Designing a helical minibinder against a bacterial TIGR00725 family protein

A tyrosine at the start of a helix is the landmark of this site on the target, a bacterial TIGR00725 family protein. Beside it lies a largely nonpolar helical surface with polar residues at its rim. All structures and binding changes here are computed by a model that scores predicted interfaces, and none is measured.

Target sequence: MLGRTMSRIIQVVVIGNNFASPGDKKLAYETGKIIGESGALLITGGKQGVMKHSSRGAKDVGGLVLSILPDSGLEDANEYSDFVIPTGIGYARNLVNVLAGDLVVAIGGGAGTLSELAYAWQFDKLIFAFTCSGWSQQLAERKKVDDKRKKEIISIDTMDDFERQYFDWLNSMIKKGHTTIQSKIHK

Starting binder: SRRRRRRRRGDDDFDEYFEEELEDSLELFAELARESNMSPEEREEMREVVREQQAFIEALRRLRRR

The predicted pose of the binder on its target:
């Protein structure tokens, strides 16, 4: 019944290992491509591995990428960053990264990714966790980190599964009045 | 969901609830890390994450005392 006020662009955060396996790089690329095609803003930590390859995926389809760096310099971001925020606060940047997402998508990952998953859980973020490797796999299998929240971590087994669950979620966000970036296709 | 109005002054005041959530997040991270077989490299990274997050929380506490 209530009319909608102006709302912002939907923001999706991708987290994962800075030193990703070839398989994790491929998943990151394909995930970034889907996010970019959808018109949501892709947000990463701006570094290498999963962050870089998801950014490349989004860029390859005309999507936009925001990088939130632990470093203090604009030039510290990977080459697929459209917008760069150099926080200069080191690992504390992981909190800022997580809070920026309407959705947090985890692909593998080590200790840095685990800290981001802990933030995402504690701050009640929706979490999609690929079952491919690392902490995303372990938390996807676990589903709940503790009993303090009811929403589980959503397991993602394949890219087809990601695409289905992602667009179901994205459509629900659009129904709530959030928007996506219109992109131009030259082909 | 219980909306709780938070006291805000707009100067040096930080949300005490937010600080508590940060500490809880760090504790949760540590618990999850203890359940795993971390390599020596991952353990060192974990220690750096903990140190930097603890320093950040401590900085927030100092600002609140002002």
């Amino acid at each position: 019944m209530l009319g909608r006020t102006m709302s912002r662009i939907i923001q999706v955060v991708v987290i994962g290992n800075n030193f990703a396996s070839p398989g994790d790089k491929k998943l990151a690329y394909e995930t970034g491509k889907i996010i970019g095609e959808s018109g949501a803003l892709l947000i990463t930590g701006g570094k290498q591995g999963v962050m870089k390859h998801s950014s490349r995926g989004a860029k390859d389809v005309g999507g936009l990428v925001l990088s939130i760096l632990p470093d203090s310099g604009l030039e510290d971001a990977n080459e697929y960053s459209d917008f760069v925020i150099p926080t200069g606060i080191g690992y504390a940047r992981n909190l800022v990264n997580v809070l920026a997402g309407d959705l947090v998508v985890a692909i593998g990952g080590g200790a840095g990714t685990l800290s981001e998953l802990a933030y995402a859980w504690q701050f009640d973020k929706l979490i999609f966790a690929f079952t491919c490797s690392g902490w995303s796999q372990q938390l996807a299998e676990r589903k709940k980190v503790d009993d303090k929240r009811k929403k589980e971590i959503i397991s993602i087994d394949t890219m087809d599964d990601f695409e289905r669950q992602y667009f179901d979620w994205l459509n629900s966000m659009i129904k709530k009045g959030h928007t996506t970036i219109q992109s131009k296709i030259h082909k | 969901s219980r909306r709780r109005r938070r006291r805000r002054r707009g100067d040096d005041d930080f949300d005490e609830y937010f600080e508590e959530e940060l500490e809880d997040s760090l504790e949760l991270f540590a618990e999850l890390a203890r359940e795993s077989n971390m390599s020596p490299e991952e353990r060192e990274e974990m220690r750096e994450v903990v140190r930097e997050q603890q320093a950040f929380i401590e900085a927030l506490r100092r600002l609140r005392r002002r």

The binder's second helix surrounds that tyrosine, target Tyr91, with Glu45, Glu48, Val49 and Glu52. Its first helix lays Phe18, Leu22, Leu28, Phe29 and Leu32 across the neighbouring surface. Every edit is to the binder, and each variant is compared with the reference, the best design so far.

1. The first variant combines p.Glu45Arg and p.Glu52Tyr. Both glutamates lie against target Tyr91 and hydrogen-bond to it, Glu52 to its backbone. Computed binding goes down. The model cannot place this binder reliably, but charge reversal and added bulk may upset the fit around the tyrosine.

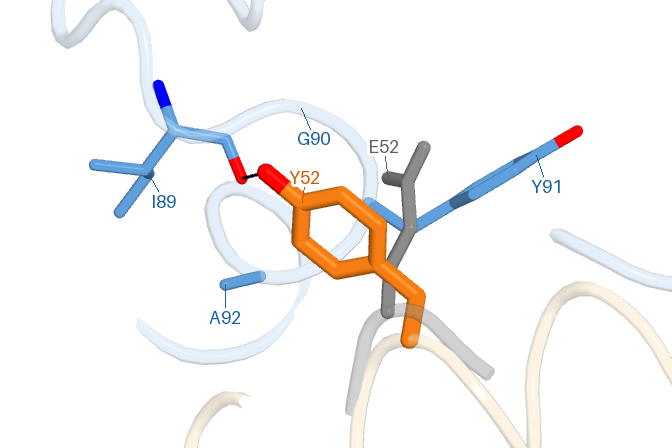
The p.Glu52Tyr edit near target Tyr91 and Ala92, with the old side chain gray, the new one orange and target residues blue. Each close-up shows one of several predicted models, with close polar atoms joined by dashes; the text counts only contacts that most of the models share.

2. Next, p.Glu35Val replaces the salt-bridge partner of target Arg142, and p.Glu52Ile the residue bonded to the target's Tyr91 backbone. The variant scores below the reference, with no dependable pose. Neither new side chain can hydrogen-bond, so either loss could be responsible.

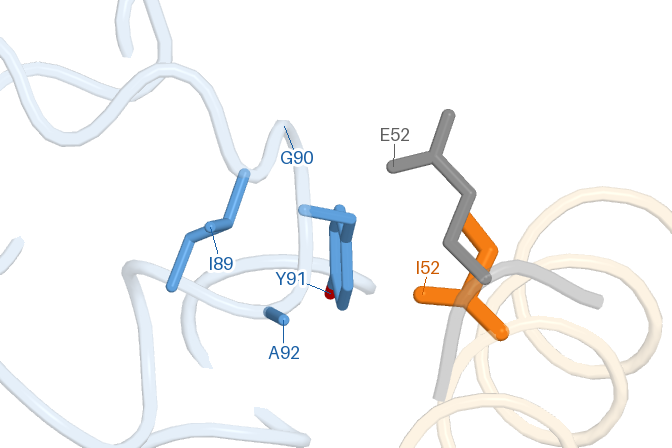
The p.Glu52Ile edit beside target Gly90 and Tyr91.

3. With p.Asp24Asn and p.Glu45Phe, the edits fall on an aspartate that grazes target Gln122 and Lys148 and a glutamate lying against target Tyr91 and Ala111. By the model, this binder is less likely to bind. Its placement is uncertain, though phenylalanine cannot supply the glutamate's hydrogen bond.

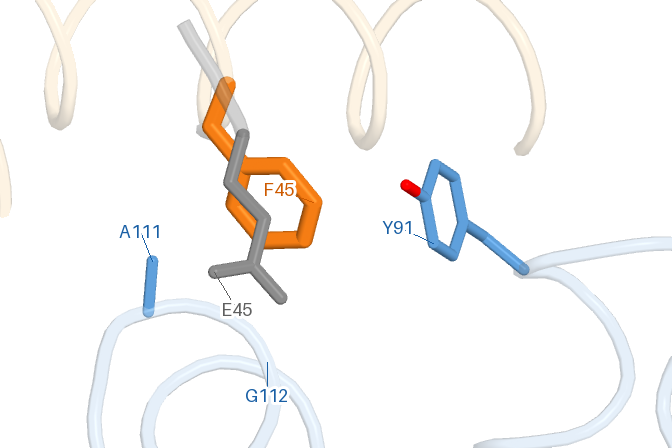
The p.Glu45Phe edit with target Tyr91, Ala111 and Gly112.

4. Two glutamates become leucines in p.Glu42Leu and p.Glu48Leu. The first brushes target Gly110, Ala111 and Trp135, while the second rests on target Tyr91. Predicted binding falls, and no clear complex emerges. These edge positions may prefer polar side chains.

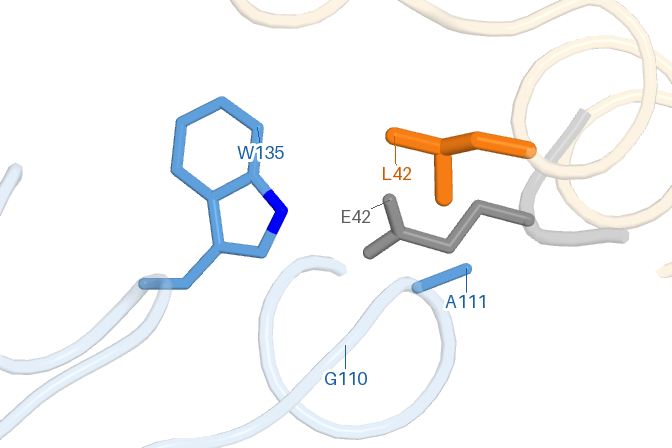
The p.Glu42Leu edit near target Gly110, Ala111 and Trp135.

5. The first helix takes p.Ser25Thr, p.Leu28Lys and p.Leu32Lys. The serine meets target Tyr119 and Gln122, and the leucines together cover target Leu114, Ala118, Trp121 and Val145. Computed binding drops sharply. There is no trustworthy pose, but burying lysines on that nonpolar patch is probably costly.

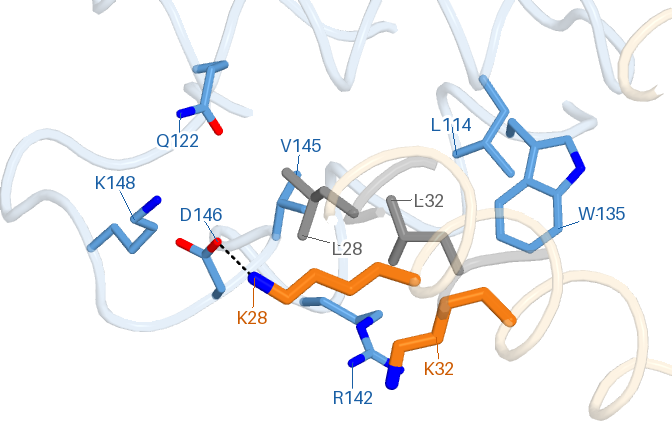
The p.Leu32Lys and p.Leu28Lys edits near target Leu114, Arg142 and Val145.

6. Here p.Glu21Asn and p.Gln53Ala change residues that hydrogen-bond to target Gln122 and Tyr119, respectively. The variant scores above the reference, and both edits are carried forward. Binder Asn21 keeps its hydrogen bond and lies against target Gln122 and Phe123. Binder Ala53 only grazes target Tyr119, which binder Leu26 now contacts, while binder Glu45 loses its bond to target Tyr91. Better packing may outweigh the lost bonds, though neither edit is tested alone.

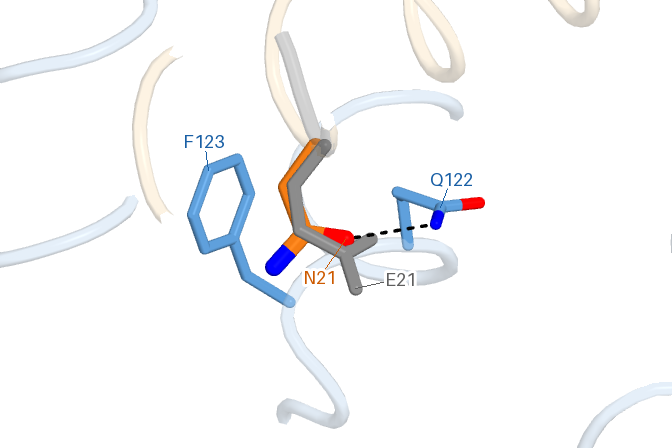
The p.Glu21Asn edit beside target Gln122 and Phe123.

7. On the new reference, p.Leu28Met alters a contact with target Trp121 and Val145, and p.Ala33Trp enlarges a residue just reaching target Leu114. The model finds this variant far less likely to bind and settles on no pose. Tryptophan may be too large here, although the flexible methionine could contribute.

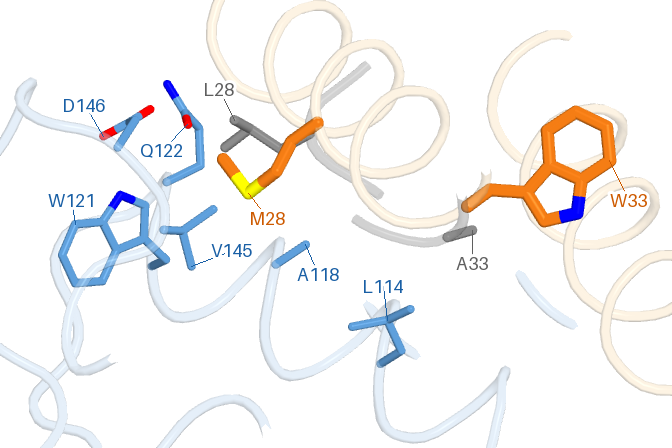
The p.Leu28Met and p.Ala33Trp edits with target Leu114, Trp121 and Val145.

8. The edits p.Leu26Asn, p.Ala33Ile and p.Glu48Asp affect residues next to target Tyr119, Leu114 and Tyr91, in that order. The result scores far below the reference. Without a reliable structure, one plausible cause is the loss of leucine's nonpolar surface against target Tyr119.

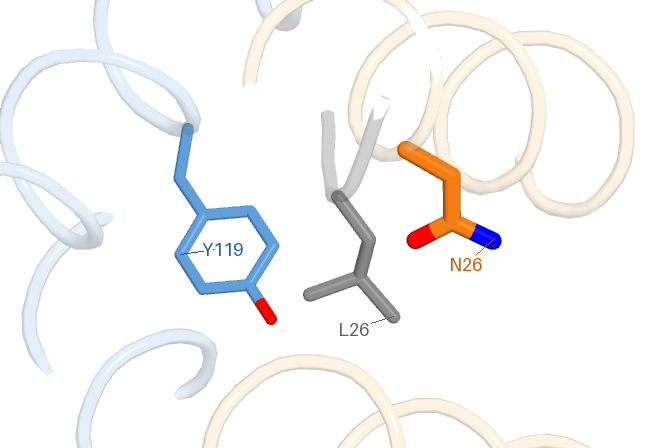
The p.Leu26Asn edit beside target Tyr119.

9. Pairing p.Leu26Met with p.Val49Pro changes side chains resting on target Tyr119 and Tyr91, respectively. Computed binding goes down steeply, and the binder's position is unresolved. Proline lacks the backbone hydrogen that a helix uses, so it may distort the second helix, but the methionine cannot be cleared.

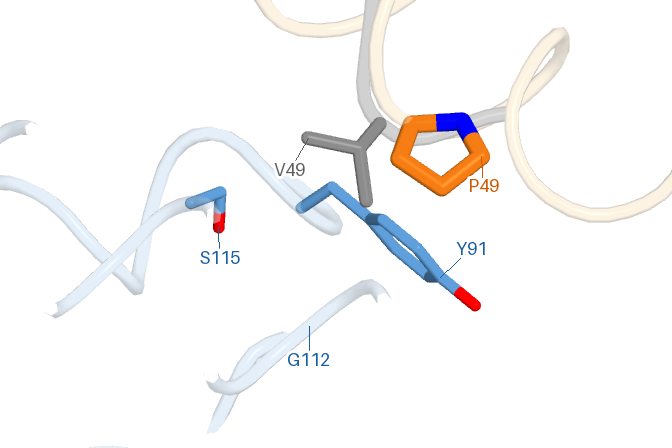
The p.Val49Pro edit with target Tyr91, Gly112 and Ser115.

10. In p.Ser25Leu and p.Glu35Asn, the old serine sits against target Tyr119 and Gln122, and the glutamate pairs with target Arg142. This variant is less likely to bind, by the model. Binder Leu25 adds target Ala118 to its contacts, but Asn35 hardly reaches the arginine. Despite new packing elsewhere, binder Leu22 and Leu26 leave target Tyr119. That shift or the missing salt bridge could explain the decline.

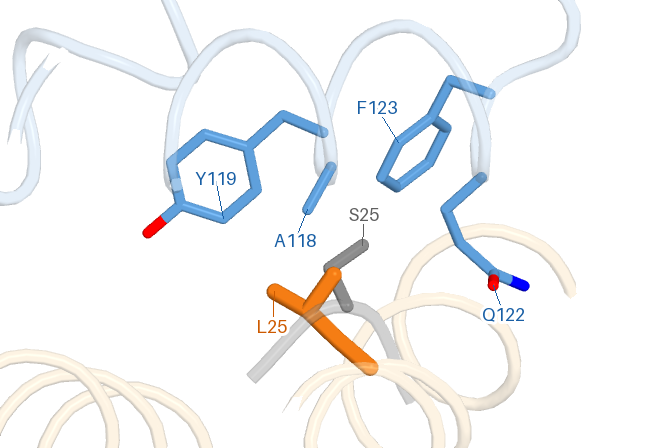
The p.Ser25Leu edit among target Ala118, Tyr119 and Gln122.

11. Glutamine enters twice, through p.Leu26Gln and p.Glu42Gln. In the reference, the leucine contacts target Tyr119 and the glutamate hydrogen-bonds to target Trp135. Predicted binding is much lower, with no convincing pose. Losing binder Leu26 again accompanies a large drop, which suggests that it matters, although it never changes alone.

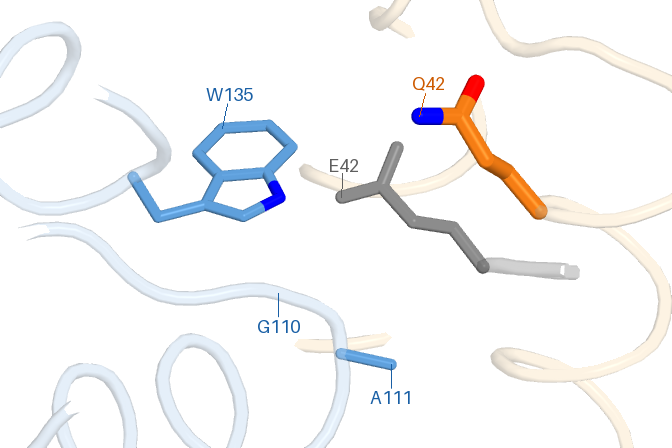
The p.Glu42Gln edit near target Ala111 and Trp135.

12. Now p.Ala33Gly trims a residue that skims target Leu114, and p.Ser36Phe enlarges a loop residue on target Trp135. The variant scores about level with the reference, which is retained. The glycine stays marginal, and the phenylalanine reaches target Gln138 as well as Trp135. Either this extra contact is worth little, or glycine's poor helix propensity offsets it.

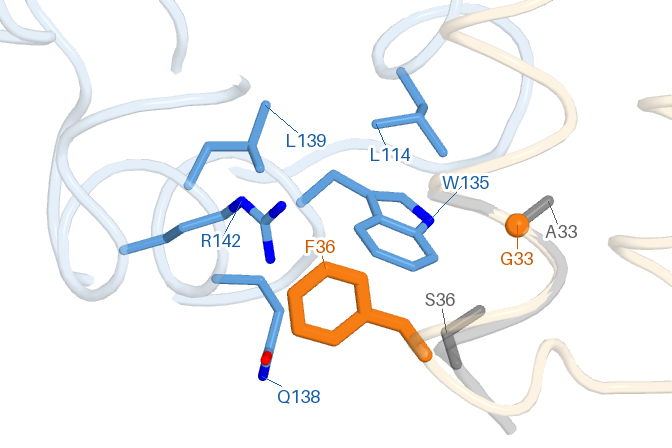
The p.Ser36Phe and p.Ala33Gly edits with target Leu114, Trp135 and Gln138.

13. Both p.Glu48Gln and p.Val49Ile modify side chains that lean on target Tyr91. Computed binding goes up, making this the reference. Both still touch the tyrosine, and binder Ile49 extends to target Ala111 and Ser115. Binder Tyr17 meets target Phe123, while binder Glu45 trades a hydrogen bond to the target's Gly112 backbone for one to Tyr91. Isoleucine's extra carbon may fill a gap, though the glutamine could share the credit.

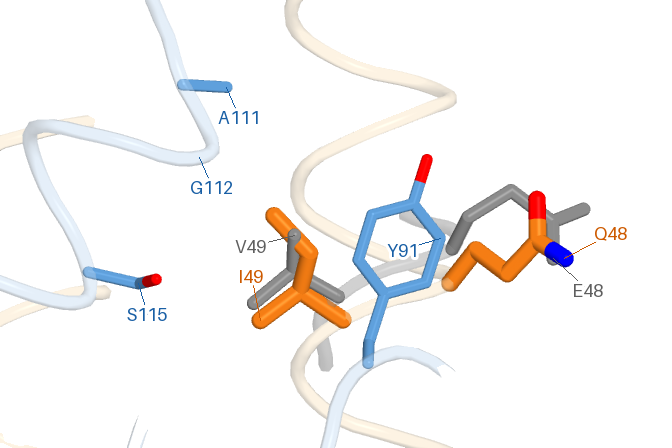
The p.Val49Ile and p.Glu48Gln edits with target Tyr91, Ala111 and Ser115.

14. The glutamates hydrogen-bonded to target Tyr91 are replaced through p.Glu45Trp and p.Glu52Gln. The model rates this variant much less likely to bind. Binder Trp45 keeps the packing without the hydrogen bond, Gln52 keeps the backbone bond, and binder Tyr17 leaves target Phe123. These modest differences hardly explain so large a drop, so the lost negative charges may matter.

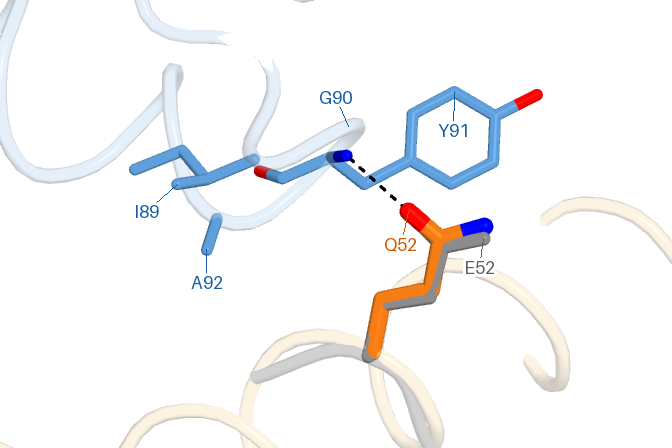
The p.Glu52Gln edit beside target Gly90, Tyr91 and Ala92.

15. With p.Ser25Ala and p.Leu28Ile, the serine on target Tyr119 and Gln122 changes along with the leucine on target Ala118, Trp121 and Val145. Computed binding is essentially unchanged, and neither edit is kept. Alanine preserves the serine's contacts, while isoleucine exchanges target Trp121 for Gln122. Small size seems more important than a hydroxyl at binder position 25.

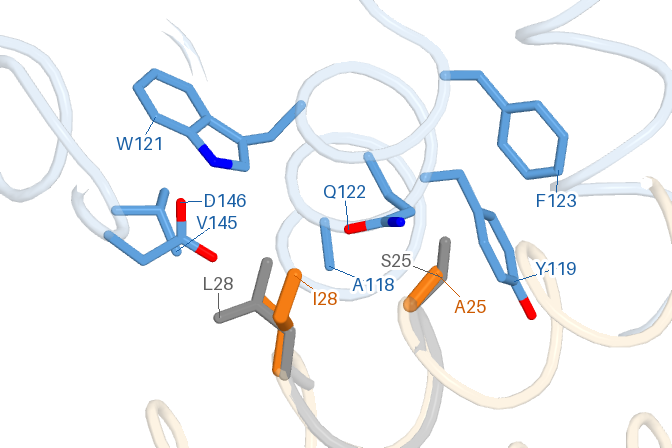
The p.Leu28Ile and p.Ser25Ala edits near target Tyr119, Trp121 and Gln122.

16. Next come p.Leu32Phe, at a contact with target Leu114 and Val145, and p.Glu45Ile, at a hydrogen bond to target Tyr91. The pair scores below the reference. Phenylalanine additionally reaches target Leu139 and Arg142, while isoleucine retains the packing but not the bond. The wider contact may fail to repay the lost glutamate, or the ring may itself fit poorly.

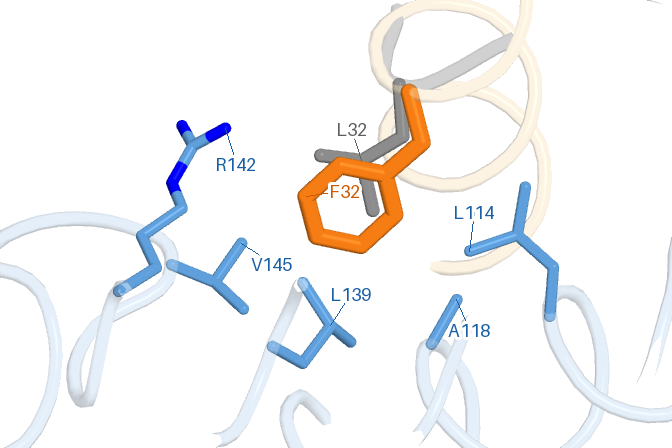
The p.Leu32Phe edit among target Leu114, Leu139, Arg142 and Val145.

17. This variant carries p.Glu44Ala, p.Glu52Asp and p.Phe56Leu. Binder Glu44 has no steady partner, Glu52 bonds to the target's Tyr91 backbone, and Phe56 rests on target Ala92. By the model it is more likely to bind, and all three edits are kept. Binder Asp52 preserves the bond and the charge, Leu56 just brushes target Leu95, and Ala44 still lacks a steady contact. The contacts do not explain the gain, though a shorter acid or a helix-favoring alanine might help.

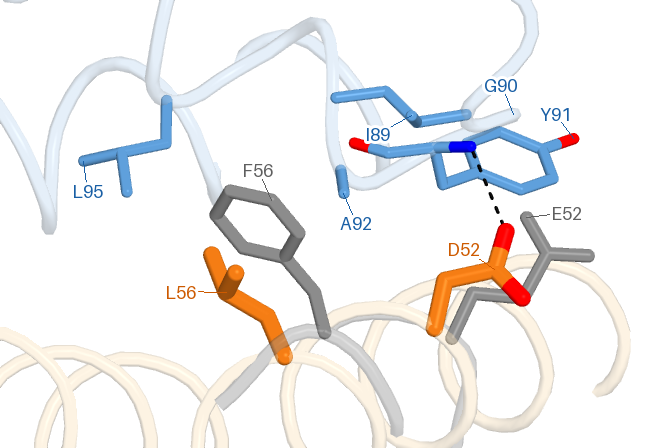
The p.Glu52Asp and p.Phe56Leu edits with target Tyr91, Ala92 and Leu95.

Variant 17 is the best design overall, scoring far above the start with a confidently predicted interface. It carries p.Glu21Asn, p.Glu44Ala, p.Glu48Gln, p.Val49Ile, p.Glu52Asp, p.Gln53Ala and p.Phe56Leu.

Final binder: SRRRRRRRRGDDDFDEYFEENLEDSLELFAELARESNMSPEERAEMRQIVRDAQALIEALRRLRRR

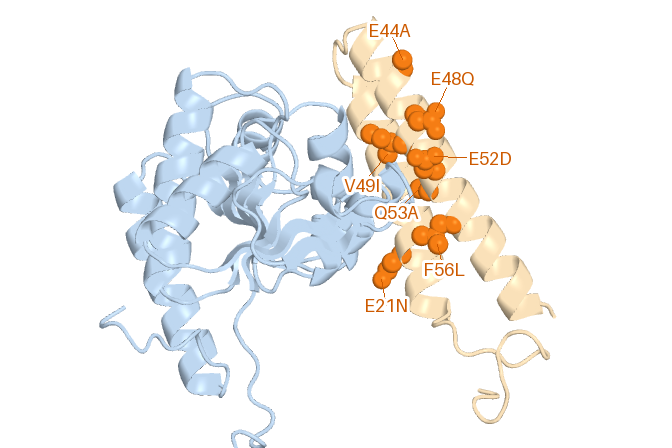
The whole final complex, with the target pale blue, the binder pale orange and side chains that differ from the start as orange spheres.

Because the edits always come in groups, preferences at single positions remain inferences. Around target Tyr91, the predictions favor acids at binder positions 45 and 52, with the latter bonded to the target backbone, together with glutamine at 48 and isoleucine at 49.

Along the first helix, they favor a nonpolar stripe. Binder Phe18 and Leu22 cover target Leu95, binder Leu22 and Leu26 meet target Tyr119, and binder Phe29 and Leu32 cover target Leu114. Leucine or isoleucine suits binder position 28, against target Ala118 and Val145, while binder positions 25 and 33 do best when small. Polar contacts flank the stripe, with binder Asn21 bonded to target Gln122 and binder Glu35 paired with target Arg142.

The predictions disfavor lysines in that stripe, proline in the second helix, replacement of binder Leu26, and nonpolar substitutes for the interface acids. Extra contacts alone do not reliably raise computed binding, and the favored designs adjust the packing while keeping the acids at 35, 45 and 52.